Scientist: What stands out on this target, a phage protein from Bacteroidales, is a phenylalanine exposed on a loop, with acidic residues close by. Which molecules are we discussing?

Colleague: The target, then the heavy and light variable domains of an antibody that serves as the first parent.

Target: MKIDFRKIKVKDYDDKEMCLDISKEVGDSFLRHTSDYGEFDYGHEIFHHGLVEVNAQNAKAIKCYMEQEHFLALIKKAVFPLLDEIINPKNKEDKK

Starting design: VH: QVQLVESGGGVVKPGGSLRVSCVVSGFDISNYLMHWVRQAPGKGLEWVSSIYHNDSIINYAESVKGRFTISRDNAKNSLYLQMNSLRAEDTAVYYCARLPNPLIPRPEDVPWGQGTLVTVSS VL: QAVVTQPPSVSGAPGQRVIISCTGSGSNIRGFDLVHWYQQLPGTAPKLLIYGNNNRPSGVPDRFSGSKSGTSASLAITGLQAEDEADYYCQSFVKFFSEVFGGGTKLTVL

Modelled complex:
């Protein structure tokens, strides 16, 4: 389960899509908030490369740090559903 | 200490070309969205161009599209604005700036440069 | 095309409160999600005064405050002082990385 933070699709209220590179902002959120060496290295990979393997633990950390950085709701609406599918795969079945 | 220092301004005739430069110390411009902003004498601020941190997104004000080119040299930590087909209305002080990130409400408390004056006159 | 409008001037006496408005209109007004304010003293480069609608950078006095509601933002200055006489600009983003400044507001301290 990989996410490329250099290629996040964001929609505005007019349903126009833009492919954004948020790798620096997401990676830096780890730098600013983590006290864990493993998370530091993980954030470093996001910051420089954007493409990372995401598991349930990392997905929770990404959400947590993006919330602490106060990312725009528009950006969270593009990212959090991807992370939630990884955290709670059963939600996909419940939704249809 | 953070510094942005613009240079390369001067007097040029209409239709001419000029390159302005910005040398940055105190942070790595390759990690940030960088901007050129100009101000005609006695007028307000006008955004000119931006370059995103991996060069994937470059934007220009409509007034300069096709005439101006933003670029950077990460090894020299420098930002450039190549200005071609210059017009009288391009006369302004040109500032190099790191404006606040559009995605998060985080401070960009980096000072602006002092600006460099470009005068387009016959 | 997004347009950001400010009153061309405001004035106040020392100690008073003034409000400078910033209103976005036209297409892509959703780029008005984060509004920033700059102070420009005569003969100097602009300085960030308020970021992300209502946050003050280190070193900015707490008598400067920002607010935003919908497509309208305001800069409030309380306890007006002579050194507050300057030009004030709001700034926002049109399509994430395309930007717009308001036309500027000259503040005169009477």
């Amino acid at each position: 389960m990989k996410i490329d933070f250099r290629k996040i699709k964001v929609k505005d209220y007019d349903d126009k899509e833009m492919c954004l590179d948020i790798s620096k902002e997401v990676g830096d959120s780890f730098l600013r908030h983590t006290s864990d060496y493993g998370e530091f290295d993980y954030g470093h990979e996001i910051f420089h490369h954007g493409l990372v393997e995401v598991n349930a633990q990392n997905a929770k950390a990404i959400k947590c740090y993006m919330e602490q950085e106060h990312f725009l709701a528009l950006i969270k609406k593009a990212v959090f559903p991807l992370l939630d599918e990884i955290i709670n795969p059963k939600n996909k079945e419940d939704k249809k | 200490q953070v510094q942005l220092v613009e240079s390369g301004g001067g007097v040029v005739k209409p239709g001419g070309s000029l390159r302005v430069s910005c040398v940055v110390s105190g942070f790595d411009i390759s990690n940030y969205l960088m901007h050129w902003v100009r101000q005609a004498p006695g007028k307000g601020l006008e955004w000119v161009s931006s370059i995103y941190h991996n060069d994937s997104i470059i934007n220009y004000a409509e007034s300069v599209k096709g005439r101006f080119t933003i670029s950077r040299d990460n090894a020299k930590n420098s930002l450039y604005l190549q200005m071609n087909s210059l017009r009288a209305e391009d006369t302004a002080v040109y500032y190099c700036a790191r404006l606040p990130n559009p995605l998060i409400p985080r401070p960009e408390d980096v000072p602006w440069g002092q600006g460099t004056l470009v005068t387009v006159s016959s | 095309q997004a347009v950001v409008t400010q009153p061309p001037s405001v004035s106040g006496a020392p100690g008073q409160r003034v409000i400078i408005s910033c209103t976005g209109s036209g297409s892509n007004i959703r780029g008005f999600d984060l509004v920033h304010w700059y102070q420009q003293l005569p003969g100097t480069a602009p300085k960030l005064l308020i970021y992300g609608n209502n946050n003050r950078p280190s070193g900015v006095p707490d008598r400067f405050s920002g607010s935003k509601s919908g497509t309208s933002a305001s800069l409030a200055i309380t306890g007006l002082q002579a050194e507050d006489e300057a030009d004030y600009y709001c700034q926002s983003f049109v399509k994430f990385f395309s930007e717009v400044f308001g036309g500027g507001t000259k503040l005169t301290v009477l």

That phenylalanine is Phe71. Prefixes H: and L: mark the binder's chains; residues without one belong to the target. Numbers run sequentially along each chain, not by an antibody scheme. Everything here, structures and outcomes alike, is computed at the modelled interface, not measured.

Scientist: How does the parent sit on the site?

Colleague: The third heavy loop lies along His70, Phe71 and Leu72, with H:Arg106 salt-bridged to Asp28 and Glu69. The second heavy loop meets Asp21 and Lys24. On the light chain, L:Phe96 and L:Phe97 cover Val10, Met18, Leu20 and Leu74.

Scientist: Take H:Leu103→Pro, in the third heavy loop. The leucine rests against Ile75, and its backbone hydrogen-bonds with that of Leu72.

Colleague: A large predicted loss, so the parent stays. The model finds no reliable placement for the proline. It stiffens the chain and has one less backbone group for hydrogen bonding, which probably hurts here.

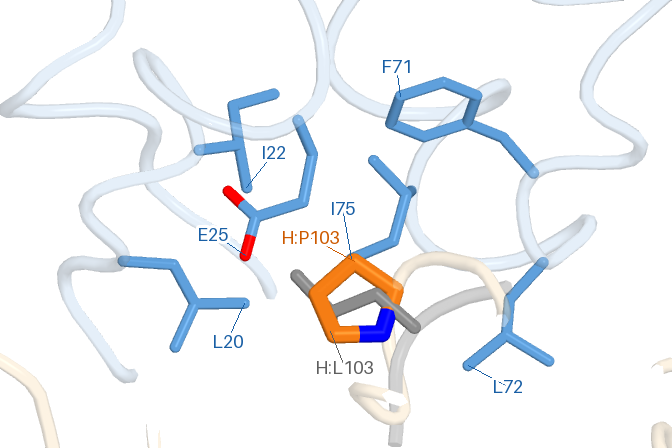
H:Leu103→Pro near Leu72, Ile75 and Phe71, with the old side chain gray, the new one orange and target residues blue. Here and below, any dashes link polar atoms that lie close in one sampled model; the text follows the consensus of the predictions, so the two can differ.

Scientist: Next, H:Pro105→Leu. That proline lies against His70.

Colleague: Predicted binding is improved, and this design becomes the parent. H:Leu105 gains a backbone hydrogen bond with His70 and touches Leu72. Nearby, H:His53 now hydrogen-bonds to Glu25 and H:Ile104 reaches Glu69. Replacing proline likely frees the backbone to bond.

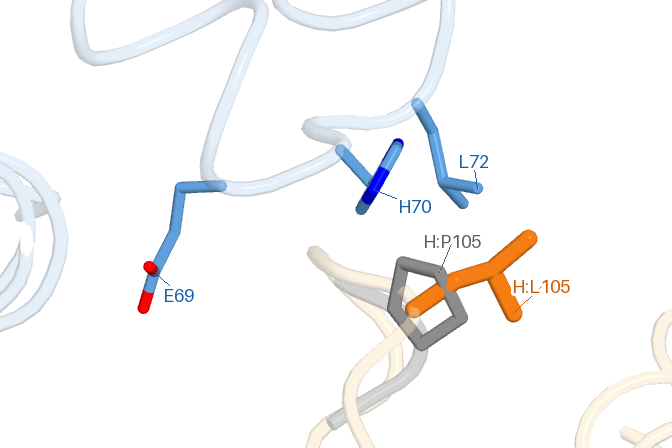
H:Pro105→Leu beside Glu69, His70 and Leu72.

Scientist: On that parent, H:Leu103→Phe? The leucine still covers Ile75 and keeps its backbone bond with Leu72.

Colleague: Predicted binding is reduced, so the swap is dropped. The backbone bond survives, and the ring touches Leu20, Ile22, Glu25, Phe71 and Ile75. But H:Leu105 loses Leu72, and L:Arg30 loses its salt bridge with Asp14. The bulkier ring may disturb its neighbors.

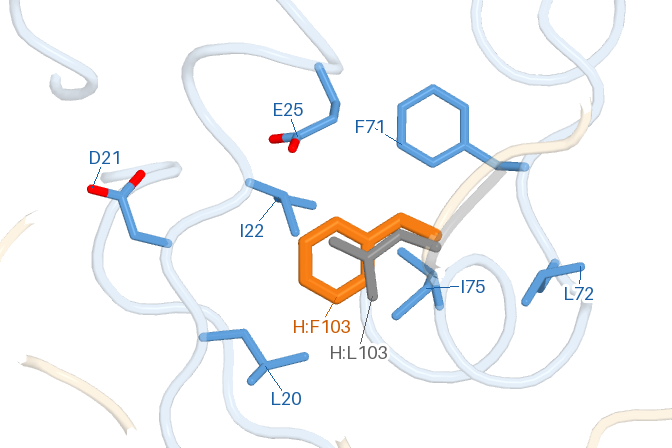
H:Leu103→Phe among Leu20, Ile22, Glu25, Phe71, Leu72 and Ile75.

Scientist: What about H:Pro107→Ser, later in the same loop? The proline has no steady contact with the target.

Colleague: It is predicted to be beneficial, and the serine is carried forward. Yet it makes no steady contact either, and two contacts elsewhere disappear: H:Leu105 with Leu72, and L:Phe96 with Leu20. The contacts don't explain the gain.

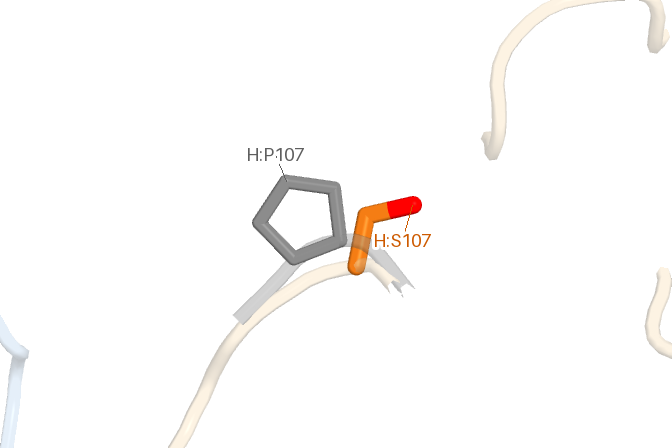
H:Pro107→Ser, with no target residue close enough to be drawn.

Scientist: Now a light-chain pair, L:Gly31→Asp + L:Phe97→Trp. The glycine, in the first loop, touches nothing steadily; the phenylalanine, in the third, covers Leu20.

Colleague: Predicted to be strongly deleterious, so the parent is unchanged. Neither new side chain has a trustworthy placement, and the pair can't be separated. One suspect is the added negative charge, since Asp12 and Asp14 are on this side of the target.

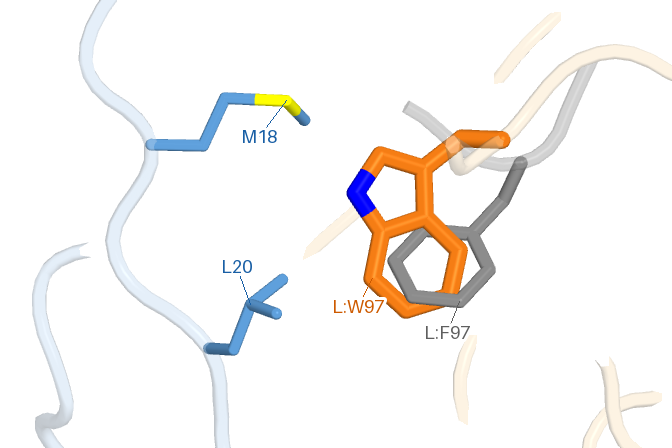
L:Phe97→Trp near Met18 and Leu20.

Scientist: H:Ile58→Lys, then, at the end of the second heavy loop. The isoleucine has no steady target contact.

Colleague: A large predicted loss; the isoleucine stays. The lysine touches nothing either, while H:Asn31 loses its hydrogen bond to Lys24 and H:Arg106 its packing against Glu69. Those losses fit the direction, but how a residue without contacts causes them isn't clear.

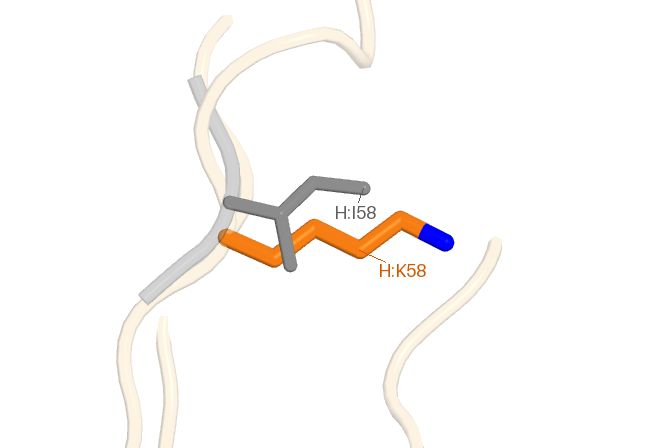
H:Ile58→Lys, with no target residue close enough to be drawn.

Scientist: H:Leu103→Phe again, now that Ser107 is in the parent? The leucine's contacts with Leu72 and Ile75 are as before.

Colleague: Predicted binding is reduced once more, and the leucine remains. The ring again spreads over Leu20, Ile22, Glu25 and Ile75 with the backbone bond intact. This time the second heavy loop pays: H:Tyr52 loses its hydrogen bond to Glu25, and H:His53 its bond to the backbone of Asp21. H:Asn31 also lets go of Lys24. Extra bulk again seems to cost more than it brings.

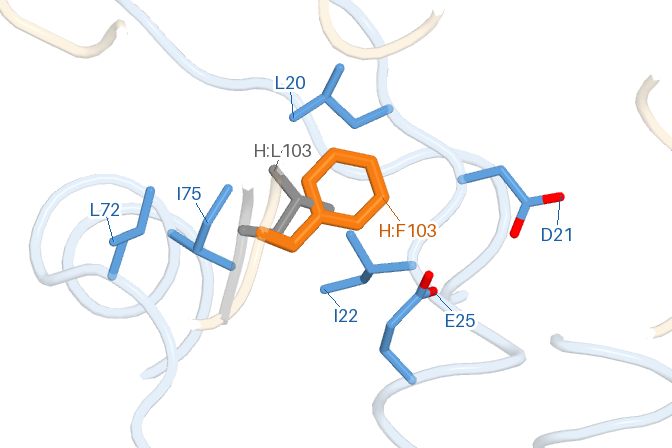
H:Leu103→Phe, in the parent with H:Ser107, near Leu20, Ile22, Glu25, Leu72 and Ile75.

Scientist: Consider H:Asn31→Arg + H:Pro102→Leu. The asparagine, in the first heavy loop, hydrogen-bonds to Lys24 and lies against Phe47; the proline only grazes Leu72.

Colleague: Far worse by prediction, so neither is kept. Neither new residue is placed reliably. Arginine facing Lys24 would set like charges together, a plausible cause, though the leucine could share the blame.

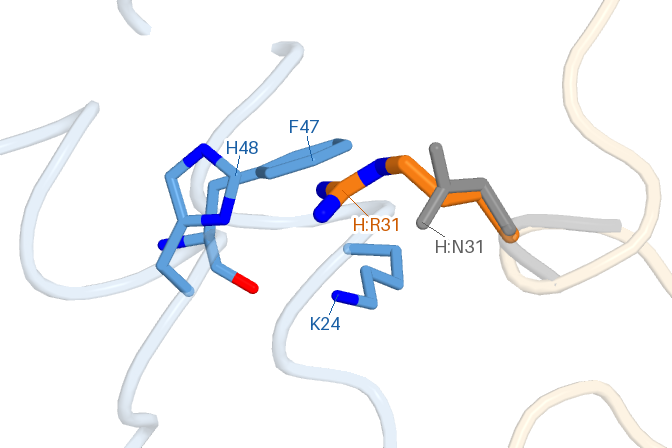
H:Asn31→Arg, laid onto the earlier design's pose, near Lys24, Phe47 and His48.

Scientist: H:Ile104→Arg? The isoleucine touches Glu25, Glu69 and Phe71.

Colleague: A large predicted loss, and the parent holds. That's surprising on contacts alone: the arginine forms salt bridges with Asp28 and Glu69, hydrogen-bonds to the backbone of Glu25 and still meets Phe71. But H:Arg106 already serves Glu69, with Arg32 close by, so positive charge may be crowded.

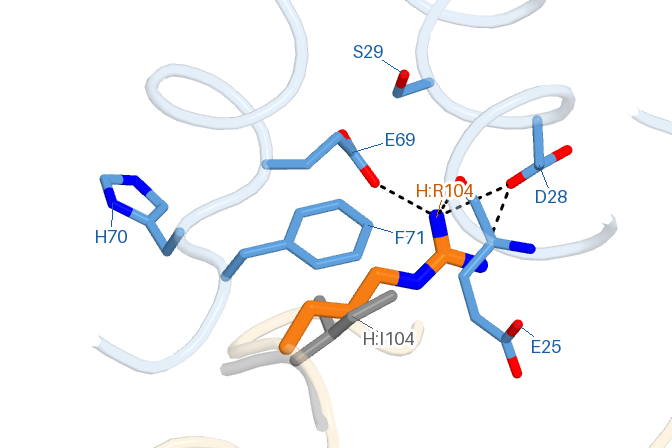
H:Ile104→Arg near Glu25, Asp28, Glu69 and Phe71.

Scientist: And L:Leu34→Glu, in the first light loop, where the leucine rests on Leu72?

Colleague: Strongly deleterious, the predictions say, so the leucine stays. The glutamate still touches Leu72, but a charged group is a poor partner for a greasy side chain. H:Arg106 also loses its contact with Arg32.

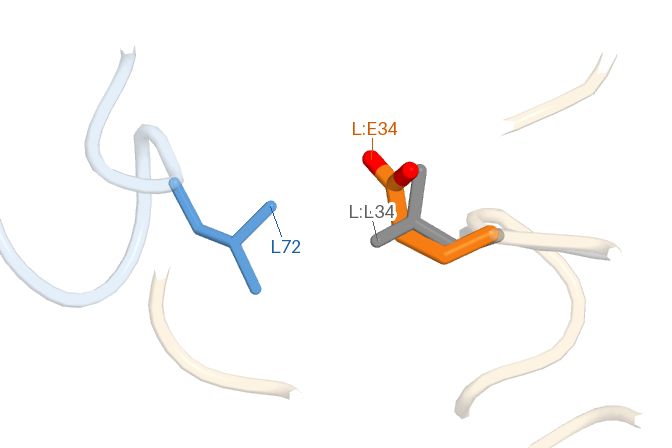
L:Leu34→Glu beside Leu72.

Scientist: Then H:Arg106→Ala + L:Phe97→Leu. The arginine is salt-bridged to Glu69 and lies close to Arg32; the phenylalanine covers Leu20.

Colleague: A large predicted loss, so both are rejected. Neither replacement keeps a steady contact, although L:Phe96 moves onto Leu20. H:Asn31 and H:His53 lose hydrogen bonds to Lys24 and Glu25. The missing salt bridge and the missing ring may both matter; this design can't apportion them.

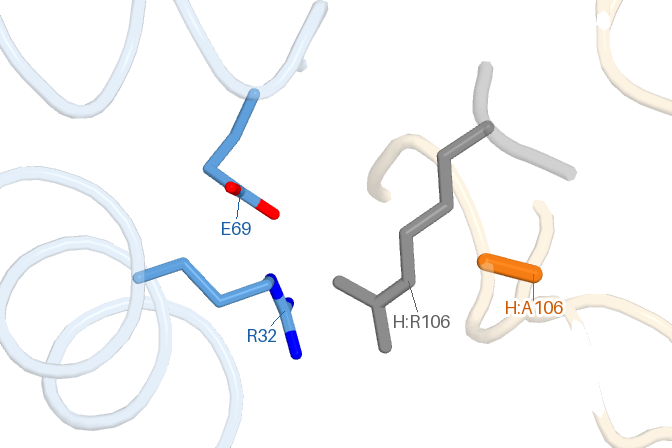
H:Arg106→Ala near Arg32 and Glu69.

Scientist: H:Leu103→Val, replacing the leucine that holds Leu72 and Ile75?

Colleague: Predicted binding is reduced, and the parent is kept. Valine retains the backbone bond and touches Ile22, Glu25, Phe71 and Ile75, while H:Arg106 loses its packing on Glu69. Its shorter side chain perhaps fills the space less well.

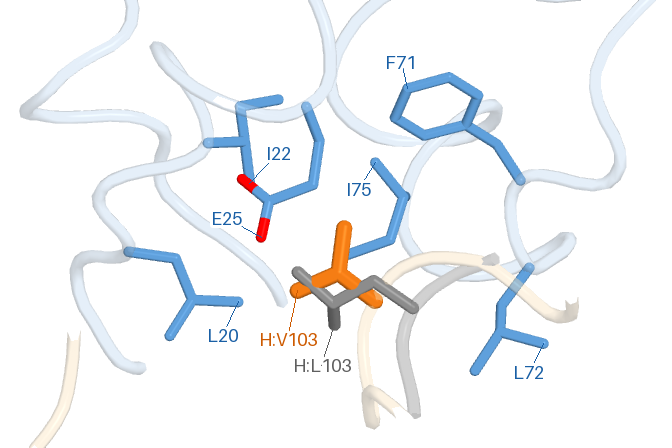
H:Leu103→Val near Leu20, Ile22, Glu25, Phe71, Leu72 and Ile75.

Scientist: What does H:Ile104→Asp do, where the isoleucine touches Glu25, Glu69 and Phe71?

Colleague: It brings a large predicted loss and goes no further. The aspartate has no dependable placement. A negative charge beside Glu25 and Glu69 would likely be repelled.

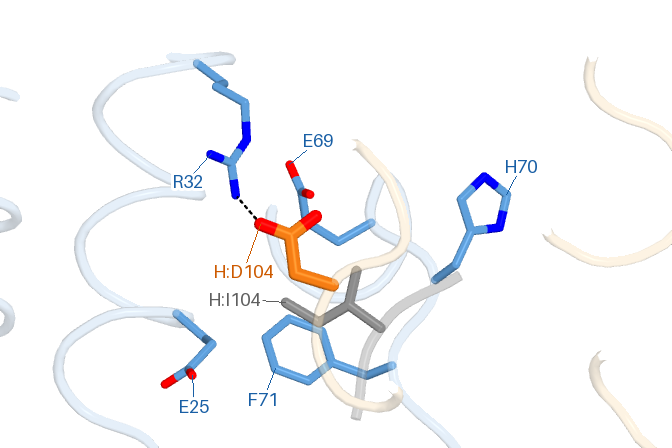
H:Ile104→Asp near Glu25, Arg32, Glu69 and Phe71.

Scientist: A triple: H:His53→Tyr + H:Pro102→Ile + L:Lys95→Phe. The histidine hydrogen-bonds to Glu25 and the backbone of Asp21, the proline grazes Leu72, and the lysine salt-bridges Asp12 and Asp14.

Colleague: Much weaker predicted binding; the parent survives. None of the three new residues is placed with confidence. Losing polar and charged partners for the target's acids is a possible reason, but no single swap can be blamed.

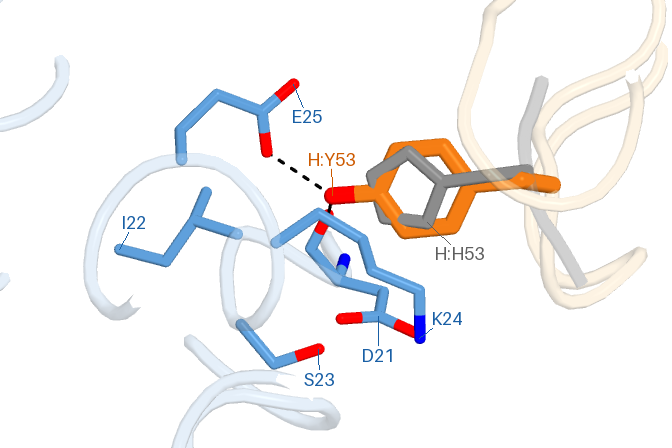
H:His53→Tyr near Asp21, Lys24 and Glu25.

Scientist: H:Arg106→Ser by itself? The arginine still has its salt bridge with Glu69 and its close neighbor Arg32.

Colleague: A predicted loss, though not among the large ones, and the arginine stays. Serine makes no steady contact, so the salt bridge with Glu69 goes unreplaced, which probably accounts for the drop.

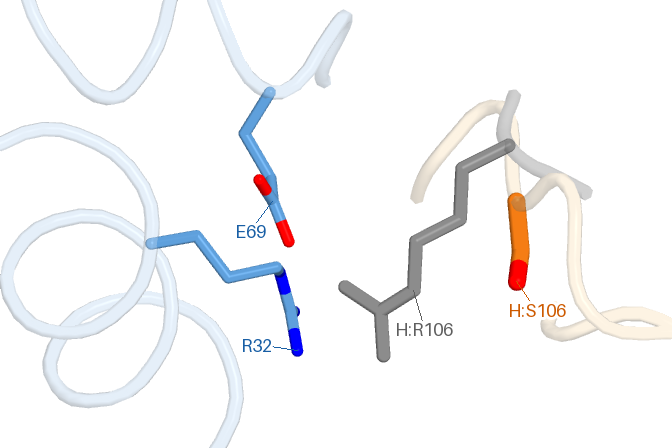
H:Arg106→Ser near Arg32 and Glu69.

Scientist: Now H:Asn31→Asp + H:Ile104→Arg + H:Arg106→Ser together. The old residues are the asparagine bonded to Lys24, the isoleucine on Phe71 and the two glutamates, and the arginine on Glu69.

Colleague: Predicted binding is improved, and all three swaps enter the parent. H:Asp31 forms a salt bridge with Lys24 and keeps Phe47. H:Arg104 bridges Asp28 and Glu69, while H:Ser106 lightly meets Arg32. The arginine and serine each lose alone, so they may compensate: one arginine serves the acids without a second crowding it. The aspartate's own share is unknown.

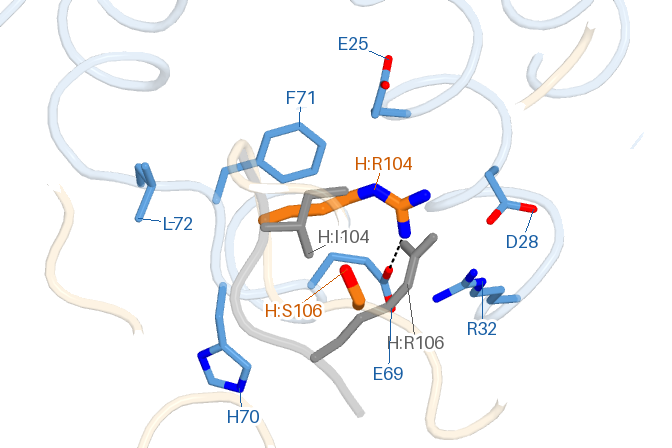
H:Ile104→Arg and H:Arg106→Ser near Glu25, Asp28, Arg32, Glu69 and Phe71.

Scientist: On that parent, H:Leu105→Ile + L:Lys95→Gly? The leucine touches His70 and has a backbone bond with Glu69; the lysine salt-bridges Asp14.

Colleague: A further predicted gain, and both swaps are adopted. H:Ile105 now makes its backbone bond with His70, and H:Arg104 adds a hydrogen bond to the backbone of Glu25. L:Gly95 gives up the salt bridge and just brushes Tyr13. The firmer hold of H:Arg104 may help, but the two swaps can't be credited separately.

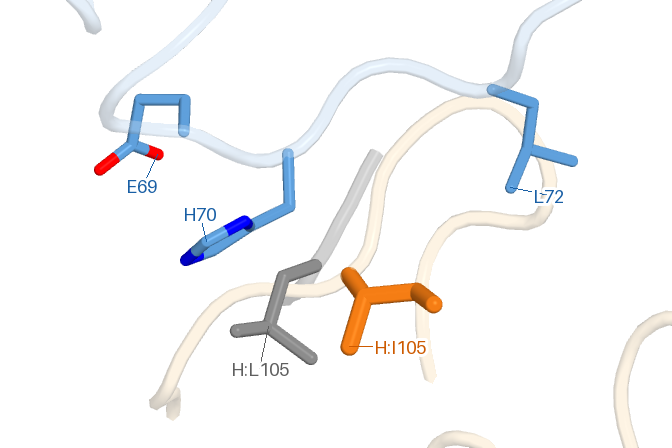
H:Leu105→Ile near Glu69, His70 and Leu72.

Scientist: So which design is best overall?

Colleague: This one, predicted to be far better than the start. It carries H:Asn31→Asp, H:Ile104→Arg, H:Pro105→Ile, H:Arg106→Ser, H:Pro107→Ser and L:Lys95→Gly.

Final design: VH: QVQLVESGGGVVKPGGSLRVSCVVSGFDISDYLMHWVRQAPGKGLEWVSSIYHNDSIINYAESVKGRFTISRDNAKNSLYLQMNSLRAEDTAVYYCARLPNPLRISSEDVPWGQGTLVTVSS VL: QAVVTQPPSVSGAPGQRVIISCTGSGSNIRGFDLVHWYQQLPGTAPKLLIYGNNNRPSGVPDRFSGSKSGTSASLAITGLQAEDEADYYCQSFVGFFSEVFGGGTKLTVL

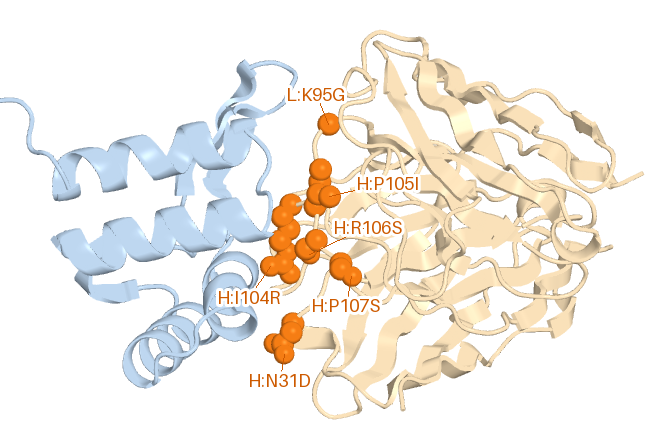
The whole final complex, target pale blue and binder pale orange, with side chains that differ from the start as orange spheres.

Scientist: What does this target want from a binder?

Colleague: The predictions favor leucine at H:103, bonded through its backbone to Leu72 and resting on Ile75; proline, phenylalanine and valine all lose there. Beside it, they favor one arginine at H:104 for Asp28, Glu69 and Glu25, with small, polar H:Ser106 next to Arg32. Arginines at both positions do badly, as does aspartate at H:104.

At H:105, an aliphatic residue that can make a backbone bond looks better than proline, though isoleucine's edge over leucine is untested alone. At H:31, an acid suits Lys24, with the caveat that it arrived alongside other swaps.

Scientist: And the rest of the surface?

Colleague: Polar side chains at H:52, H:53, H:54 and H:101 serve Asp21 and Glu25, and H:Glu108 pairs with Arg32. On the light chain, L:Leu34 should stay greasy against Leu72. Phenylalanines at L:96 and L:97 cover Val10, Met18, Leu20 and Leu74; replacements at L:97 lose, but only in company. Avoid lysine at H:58, and don't trust contact counts alone: several losing swaps touch more of the target than the residue they replace.